# Fitting a minibinder to an ArsR/SmtB metalloregulator

How does a protein grip a surface that water already suits well? This site, on an ArsR/SmtB family transcription factor from Limnohabitans sp., mixes amides, hydroxyls and positive charges with a few nonpolar patches. Any polar group that a binder covers gives up its water and needs a new partner.

Target sequence: MDFGQETSDLDQLFEAVAESFSVLSAPMRLRIISRLCYGEKTVKQLLSEITTSQPNISQHLGMLHRAGFIQKRRAGNLIYYAIADQRVVQVCQLMCANGKTKSLPAVNR

Starting 92-residue minibinder: GKVKVFEIAPNDEGTLVAAFVPADADDDDGVEEVGYANLTMIPLSDGVYDVYVYDVHFDEDEEVSEEDIKEAVKAFLEKNGITPTVKVVKKQ

In silico complex, binder last:
Amino acid sequence: MDFGQETSDLDQLFEAVAESFSVLSAPMRLRIISRLCYGEKTVKQLLSEITTSQPNISQHLGMLHRAGFIQKRRAGNLIYYAIADQRVVQVCQLMCANGKTKSLPAVNR
Amino acid sequence: GKVKVFEIAPNDEGTLVAAFVPADADDDDGVEEVGYANLTMIPLSDGVYDVYVYDVHFDEDEEVSEEDIKEAVKAFLEKNGITPTVKVVKKQ
Repeated sequence: MDFGQETSDLDQLFEAVAESFSVLSAPMRLRIISRLCYGEKTVKQLLSEITTSQPNISQHLGMLHRAGFIQKRRAGNLIYYAIADQRVVQVCQLMCANGKTKSLPAVNR
Repeated sequence: GKVKVFEIAPNDEGTLVAAFVPADADDDDGVEEVGYANLTMIPLSDGVYDVYVYDVHFDEDEEVSEEDIKEAVKAFLEKNGITPTVKVVKKQ
């Protein structure tokens, strides 16, 4: 392995990590993550807890899903969303620890 | 199968987004959503619009054609007093 190859691998890593933070850089997507930390939810359940329209929240859920932060499973005619990448919970807990509100539910490693 | 539009509303950036459910869905709460897409509506004359549907996302196990999407969007808009010419735009 030469330095050129190692540098290219790091550049690719930083681009992927930056995109991950870009996906998390929206209040709506952080709000969705915070609700899903309490357990899996359908879109209807999320809409009962977050004031927005279904087309809007579905688009945000799609962004989180394509980024690998959440997963979905179908049960009958319902789709349940859940946290897939526990690291996003850890990041949110770290950043929210500086606020006045209680941290998101902790997850064990 | 065939789909219909459950709701069209602007997202946080003001872009119109349509949420799709199966055509035979009976409830009005959108629980059976199978996809969504962005819309751009360009007025041509009073009540008449060119409508471009883009950034289309459907569940991978859904067989939804461009014609299904056009018919669903057209029906929803006509029900709301709009005369649309709908085109689905493919992006890389």

Every structure and every verdict on binding here comes from computation, not measurement. Each trial makes substitutions in the binder and is compared with the incumbent, the best design so far.

## The strands and loops facing the target

Q: Trial 1 combines E7D, V31M and E32K. E7 rests on target P55, V31 touches target L78, and E32 hydrogen-bonds to target N77. Does predicted binding survive intact?

A: No, it weakens. M31 gains target T42 and K44, but K32 loses the hydrogen bond. Lysine may suit this positively charged region poorly, though the three effects cannot be separated.

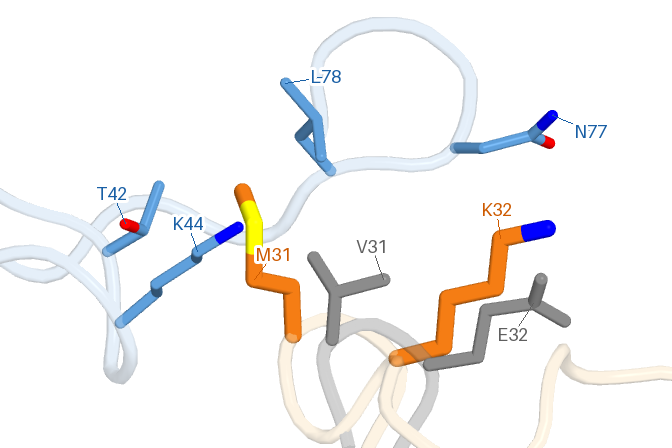
V31M and E32K near target K44, N77 and L78, with old side chains gray, new ones orange and target residues blue. Only one of the repeated predictions is pictured each time, with dashes for its possible hydrogen bonds; the description keeps to bonds found in a majority of the models.

Q: Trial 2 makes F6Y, E7R and A19V. F6 lies against target Q54, while E7 and A19 meet target P55. Is this variant predicted to outperform the incumbent?

A: No, it underperforms. Those contacts persist and V19 adds Q54, but binder G30 loses its backbone hydrogen bond to Q54 and V31 leaves target L78. The neighboring loop may have been displaced.

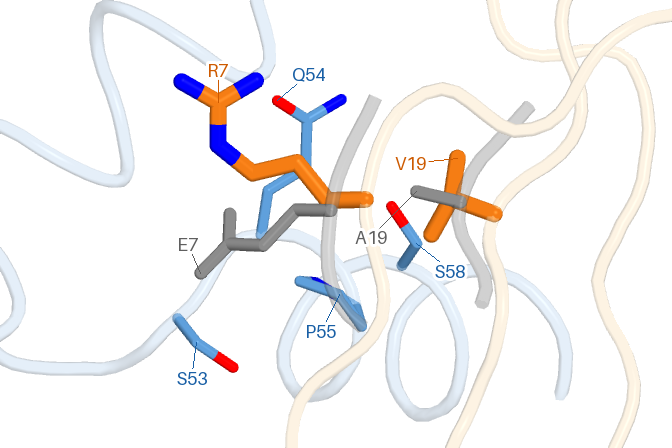
A19V and E7R near target Q54 and P55.

Q: Trial 3 makes E32D, Y36H and D59T. E32 bonds to target N77; Y36 covers target S58, Q59 and G62 and bonds to R66; binder D59 forms salt bridges with target K72 and R74. What happens to predicted binding?

A: It is impaired. H36 retains only S58 and Q59, while D32 and T59 scarcely reach the target. Lost reach and charge pairing are both plausible causes.

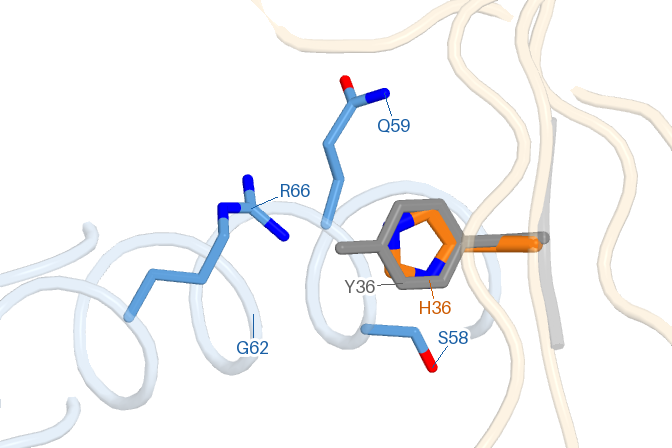
Y36H with target S58, Q59, G62 and R66.

Q: Trial 4 makes V31Q alone, replacing the loop valine that touches target L78. Would adopting it improve predicted binding?

A: No, it is a lateral change, and the incumbent stays. Q31 keeps L78 and adds target K44, but its amide finds no hydrogen bond, perhaps explaining why the reach earns nothing.

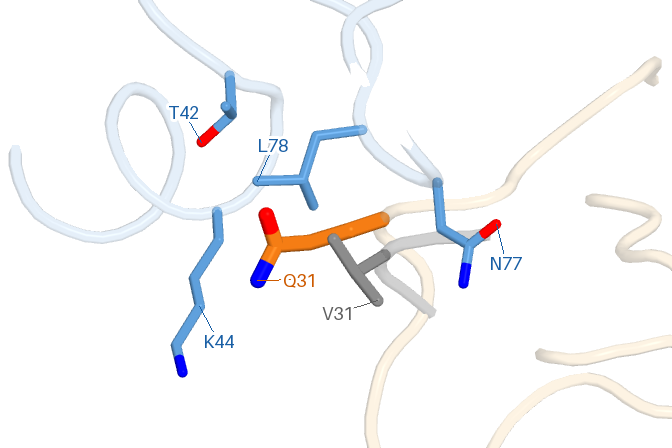
V31Q near target K44 and L78.

Q: Trial 5 makes A9Q, D29Y and Y36E. A9 meets target P55, D29 grazes target K44 and Q54, and Y36 spans the target helix from S58 to R66. Is the result predicted to bind worse?

A: Yes, it does worse. Q9 adds target S53, Y29 leans on K44, and E36 forms a salt bridge with R66. However, E36 abandons S58 and G62, and binder H57 loses its hydrogen bond to R66. A charge may be poor compensation for the ring's coverage.

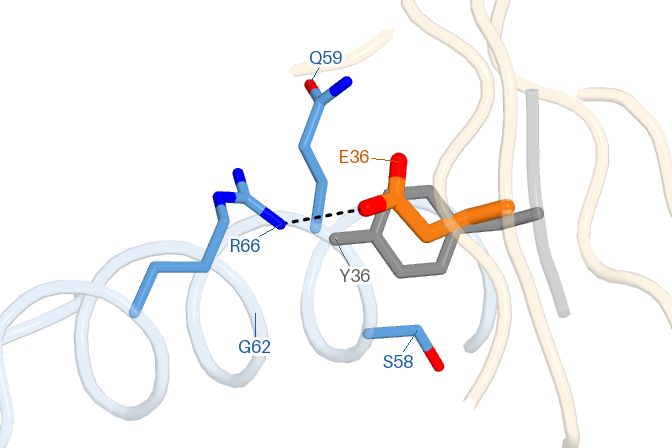
Y36E with target S58, Q59, G62 and R66.

## Around target Q54, P55 and N56

Q: Trial 6 isolates E7D, shortening the strand residue that rests on target P55. Does binding hold up in the prediction?

A: No, it weakens. D7 still touches P55, while binder E32 loses its close fit against target N77. Glutamate's extra methylene may cover proline better, and this substitution could account for some of trial 1's loss.

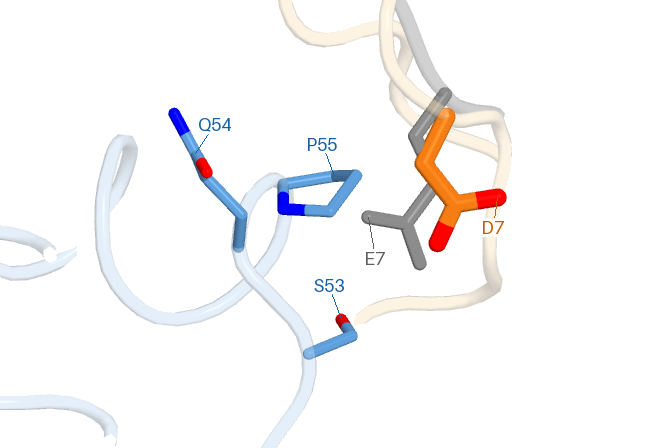
E7D beside target S53, Q54 and P55.

Q: Trial 7 makes G30A in the loop, where glycine's backbone hydrogen-bonds to target Q54. Is alanine expected to outperform it?

A: No, it underperforms. The bond remains, so contacts do not explain the loss. The loop may need a backbone shape that glycine adopts more easily.

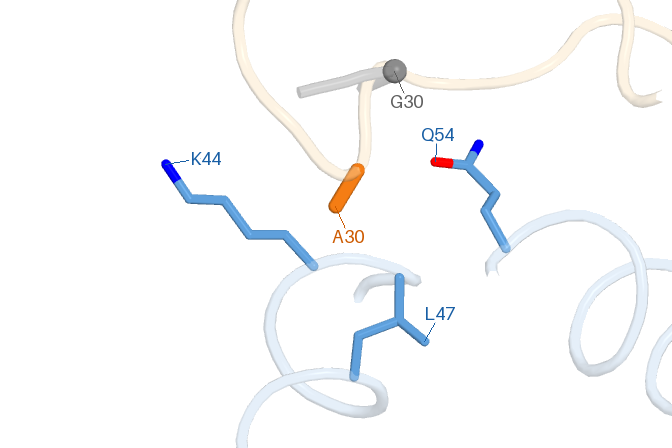
G30A near target K44, L47 and Q54.

Q: Trial 8 makes A9L, enlarging a strand residue that sits against target P55. What does this do to predicted binding?

A: It impairs it severely, leaving no reliable model of the complex. Leucine's branched bulk probably does not fit here, whereas the slimmer glutamine of trial 5 at least allowed a docked arrangement.

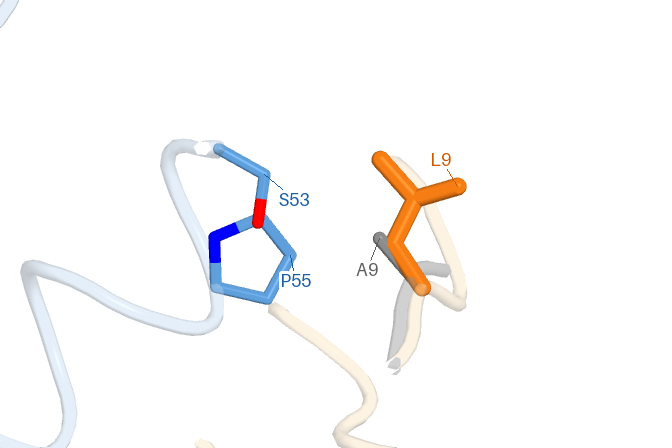
A9L beside target S53 and P55.

Q: Trial 9 makes D12S. This loop aspartate hydrogen-bonds to target N56 and H60, and also holds N56 through a backbone bond. Would the swap improve predicted binding?

A: No, it is a setback, although S12 keeps the same bonds. A charged carboxylate may be a stronger partner for these residues than a neutral hydroxyl.

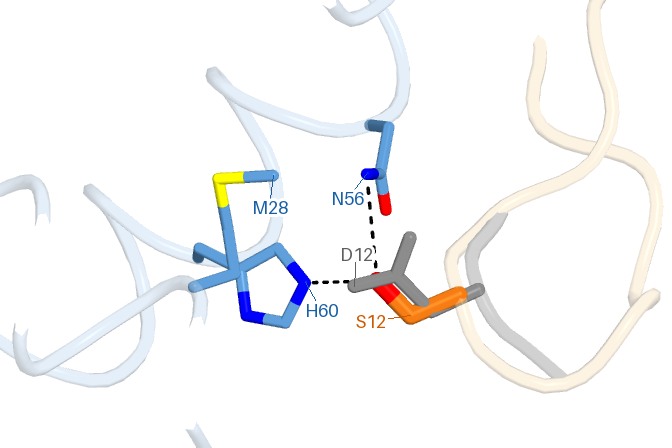
D12S near target M28, N56 and H60.

## The binder loop beside the target's strands

Q: Trial 10 makes A19L, E32N and E33D. A19 touches target P55, E32 bonds to target N77, and E33 bonds to target Q54 and S58. Is this design predicted to bind worse than the incumbent?

A: No, it binds better in the model and becomes the incumbent, carrying all three substitutions forward. L19 covers Q54 as well as P55. N32 bonds to the backbone of target N77 and I79 and touches L78, while D33 keeps only S58. Binder F6, N11 and V31 each lose a contact. Fuller cover of P55's surroundings or the reseated loop may outweigh that, but no substitution can take sole credit.

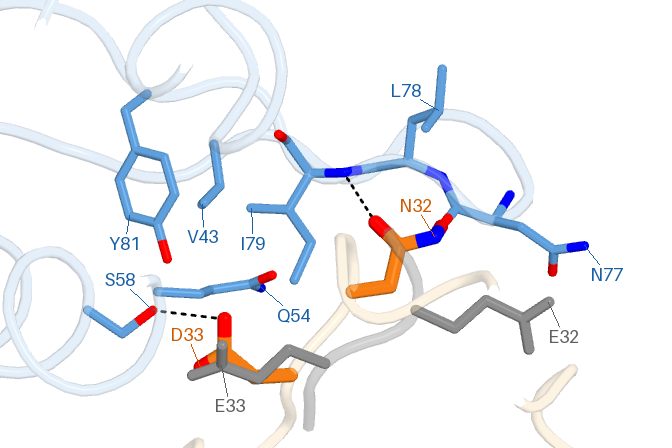
E33D and E32N near target Q54, S58, N77, L78 and I79.

Q: Trial 11 makes V31Q in the new incumbent, where V31 only brushes target Q54. Does predicted binding come through intact?

A: Yes, and it improves, so this design becomes the incumbent. Q31 nestles against target V43, K44 and L78 and hydrogen-bonds to K44's backbone. Binder F6 and N11 regain their contacts, while N32 trades its backbone partners for a bond to target R74. The same substitution was neutral in trial 4, which suggests that the altered surroundings now position its amide to bond.

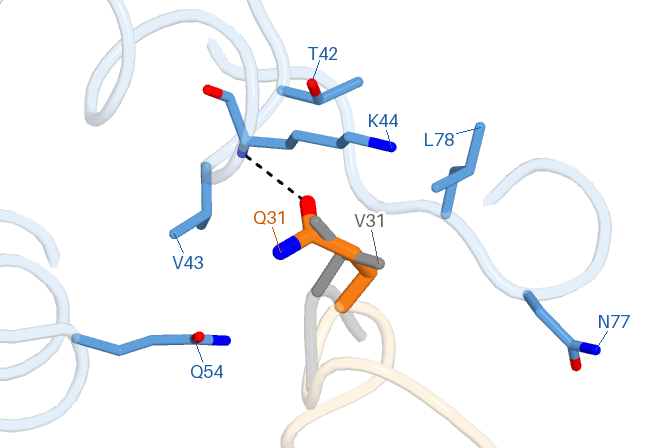
V31Q near target V43, K44 and L78.

Q: Trial 12 makes Q31L, replacing the glutamine that touches target V43, K44 and L78 and bonds to K44's backbone. Is leucine predicted to outperform it?

A: No, it underperforms. L31 keeps K44 and L78 but loses V43 and the hydrogen bond, and binder D33 loses a backbone bond to target R74. The amide probably anchors the loop in a way that hydrocarbon cannot.

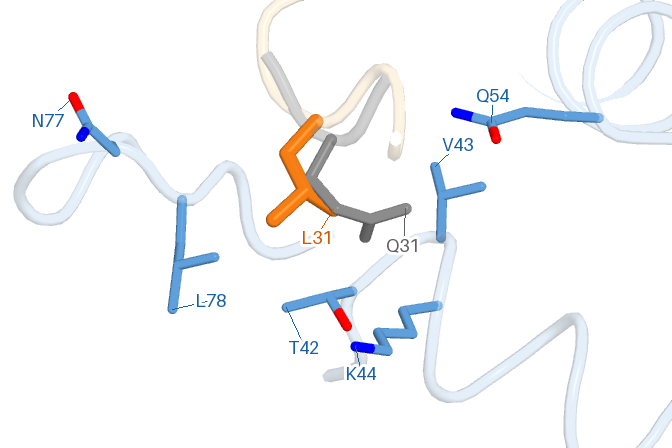
Q31L near target V43, K44 and L78.

## Across the target's helix and strands

Q: Trial 13 makes V17A, L19F and N32S. V17 touches target P55 and Q59, L19 covers target Q54 and P55, and N32 bonds to target R74 and touches N77. How does predicted binding respond?

A: It is greatly impaired, and no trustworthy complex emerges. Shrinking one side chain over P55 while enlarging its neighbor may spoil the fit, though N32S could also contribute.

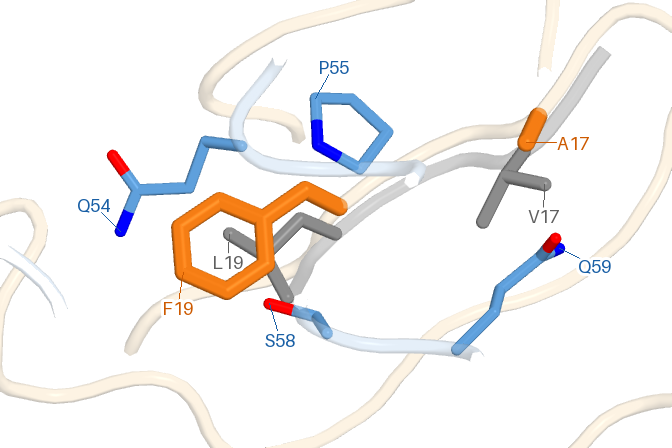
L19F and V17A near target Q54, P55 and Q59.

Q: Trial 14 makes D33Y, at a residue whose backbone bonds to target R74. Would switching improve predicted binding?

A: No, it is a setback. Y33 keeps that bond, touches target S58 and I79, and bonds to target Y81. But binder F6 and D29 lose hold of target Q54, and Q31 leaves target V43. The ring seems to win its contacts by displacing others.

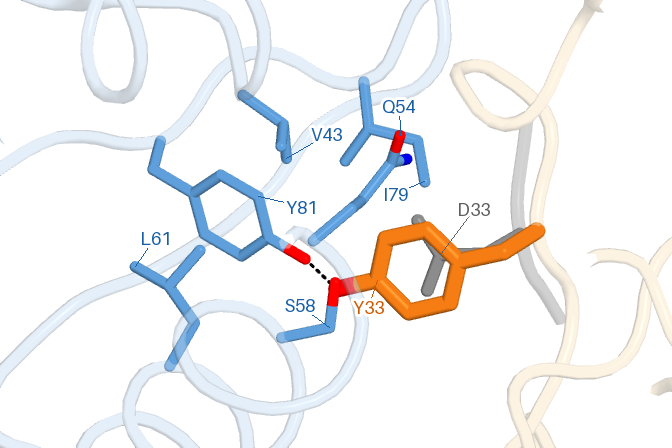
D33Y near target S58, I79 and Y81.

Q: Trial 15 makes F6Y, D12T and Q31R. F6 meets target Q54, D12 bonds to target N56 and H60, and Q31 holds target V43, K44 and L78. Is the variant expected to bind worse?

A: Yes, far worse. Y6 and T12 preserve their contacts, but R31 keeps only L78, and D29 loses its backbone bond to Q54. Arginine may be repelled by K44, and trial 9 suggests that removing D12's charge costs something too.

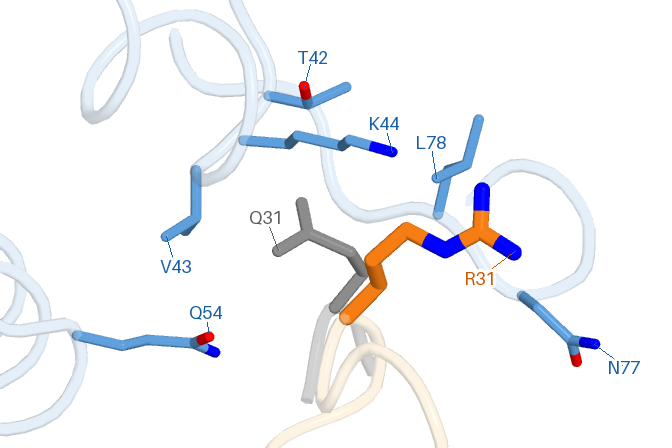
Q31R near target V43, K44 and L78.

Q: Trial 16 makes E7I, Y36V and H57F. E7 rests on target P55, Y36 covers target S58, Q59 and G62, and both Y36 and H57 hydrogen-bond to target R66. Does predicted binding survive?

A: No, it weakens sharply. I7 still meets P55 and F57 lies against R66, but V36 hardly reaches Q59, and binder F6, D29 and Q31 also lose contacts. Stripping R66 of its hydrogen-bond partners is a likely contributor.

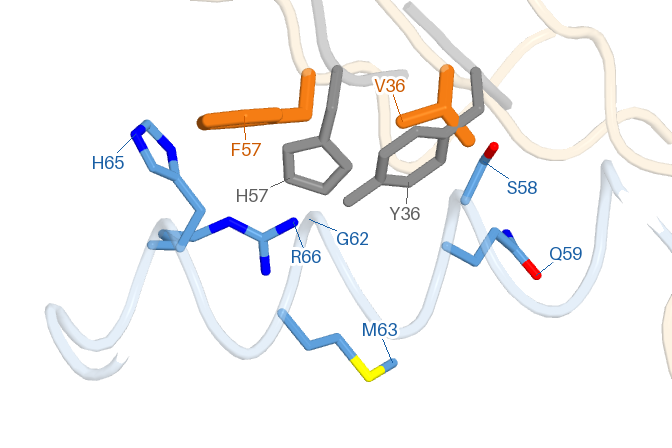
Y36V and H57F near target S58, Q59, G62 and R66.

## What this target wants

The best design overall comes from trial 11 and carries A19L, V31Q, E32N and E33D. It has a confidently modelled interface and is predicted to bind far better than the start.

Final sequence: GKVKVFEIAPNDEGTLVALFVPADADDDDGQNDVGYANLTMIPLSDGVYDVYVYDVHFDEDEEVSEEDIKEAVKAFLEKNGITPTVKVVKKQ

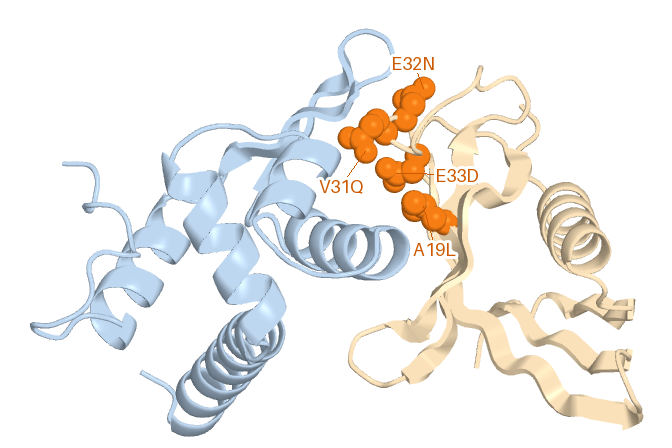
The final complex, with the target pale blue, the binder pale orange and side chains that differ from the start shown as orange spheres.

Around target Q54 and P55, the predictions favor a fitted cover: small A9, medium nonpolar V17 and L19, F6, and the full length of E7. In the binder's loop they favor glycine at 30, a glutamine at 31 placed to bond with target K44's backbone, and compact polar N32 and D33.

Elsewhere, they favor matching the target's polar groups. Binder D12 serves target N56 and H60, N11 and N38 bond to target Q59, and Y36 covers the helix and joins H57 in holding target R66. Binder D29 pairs with target K44, and binder D59 with target K72 and R74. Of these, only D12 is tested alone, so the rest are less certain.

The predictions disfavor leucine at binder positions 9 and 31, a bulky ring at 33 and, on the evidence of combined substitutions, added positive charge in that loop or loss of the tyrosine at 36. Extra contacts are not enough: the favored side chains fit their own partners while keeping the rest of the interface seated.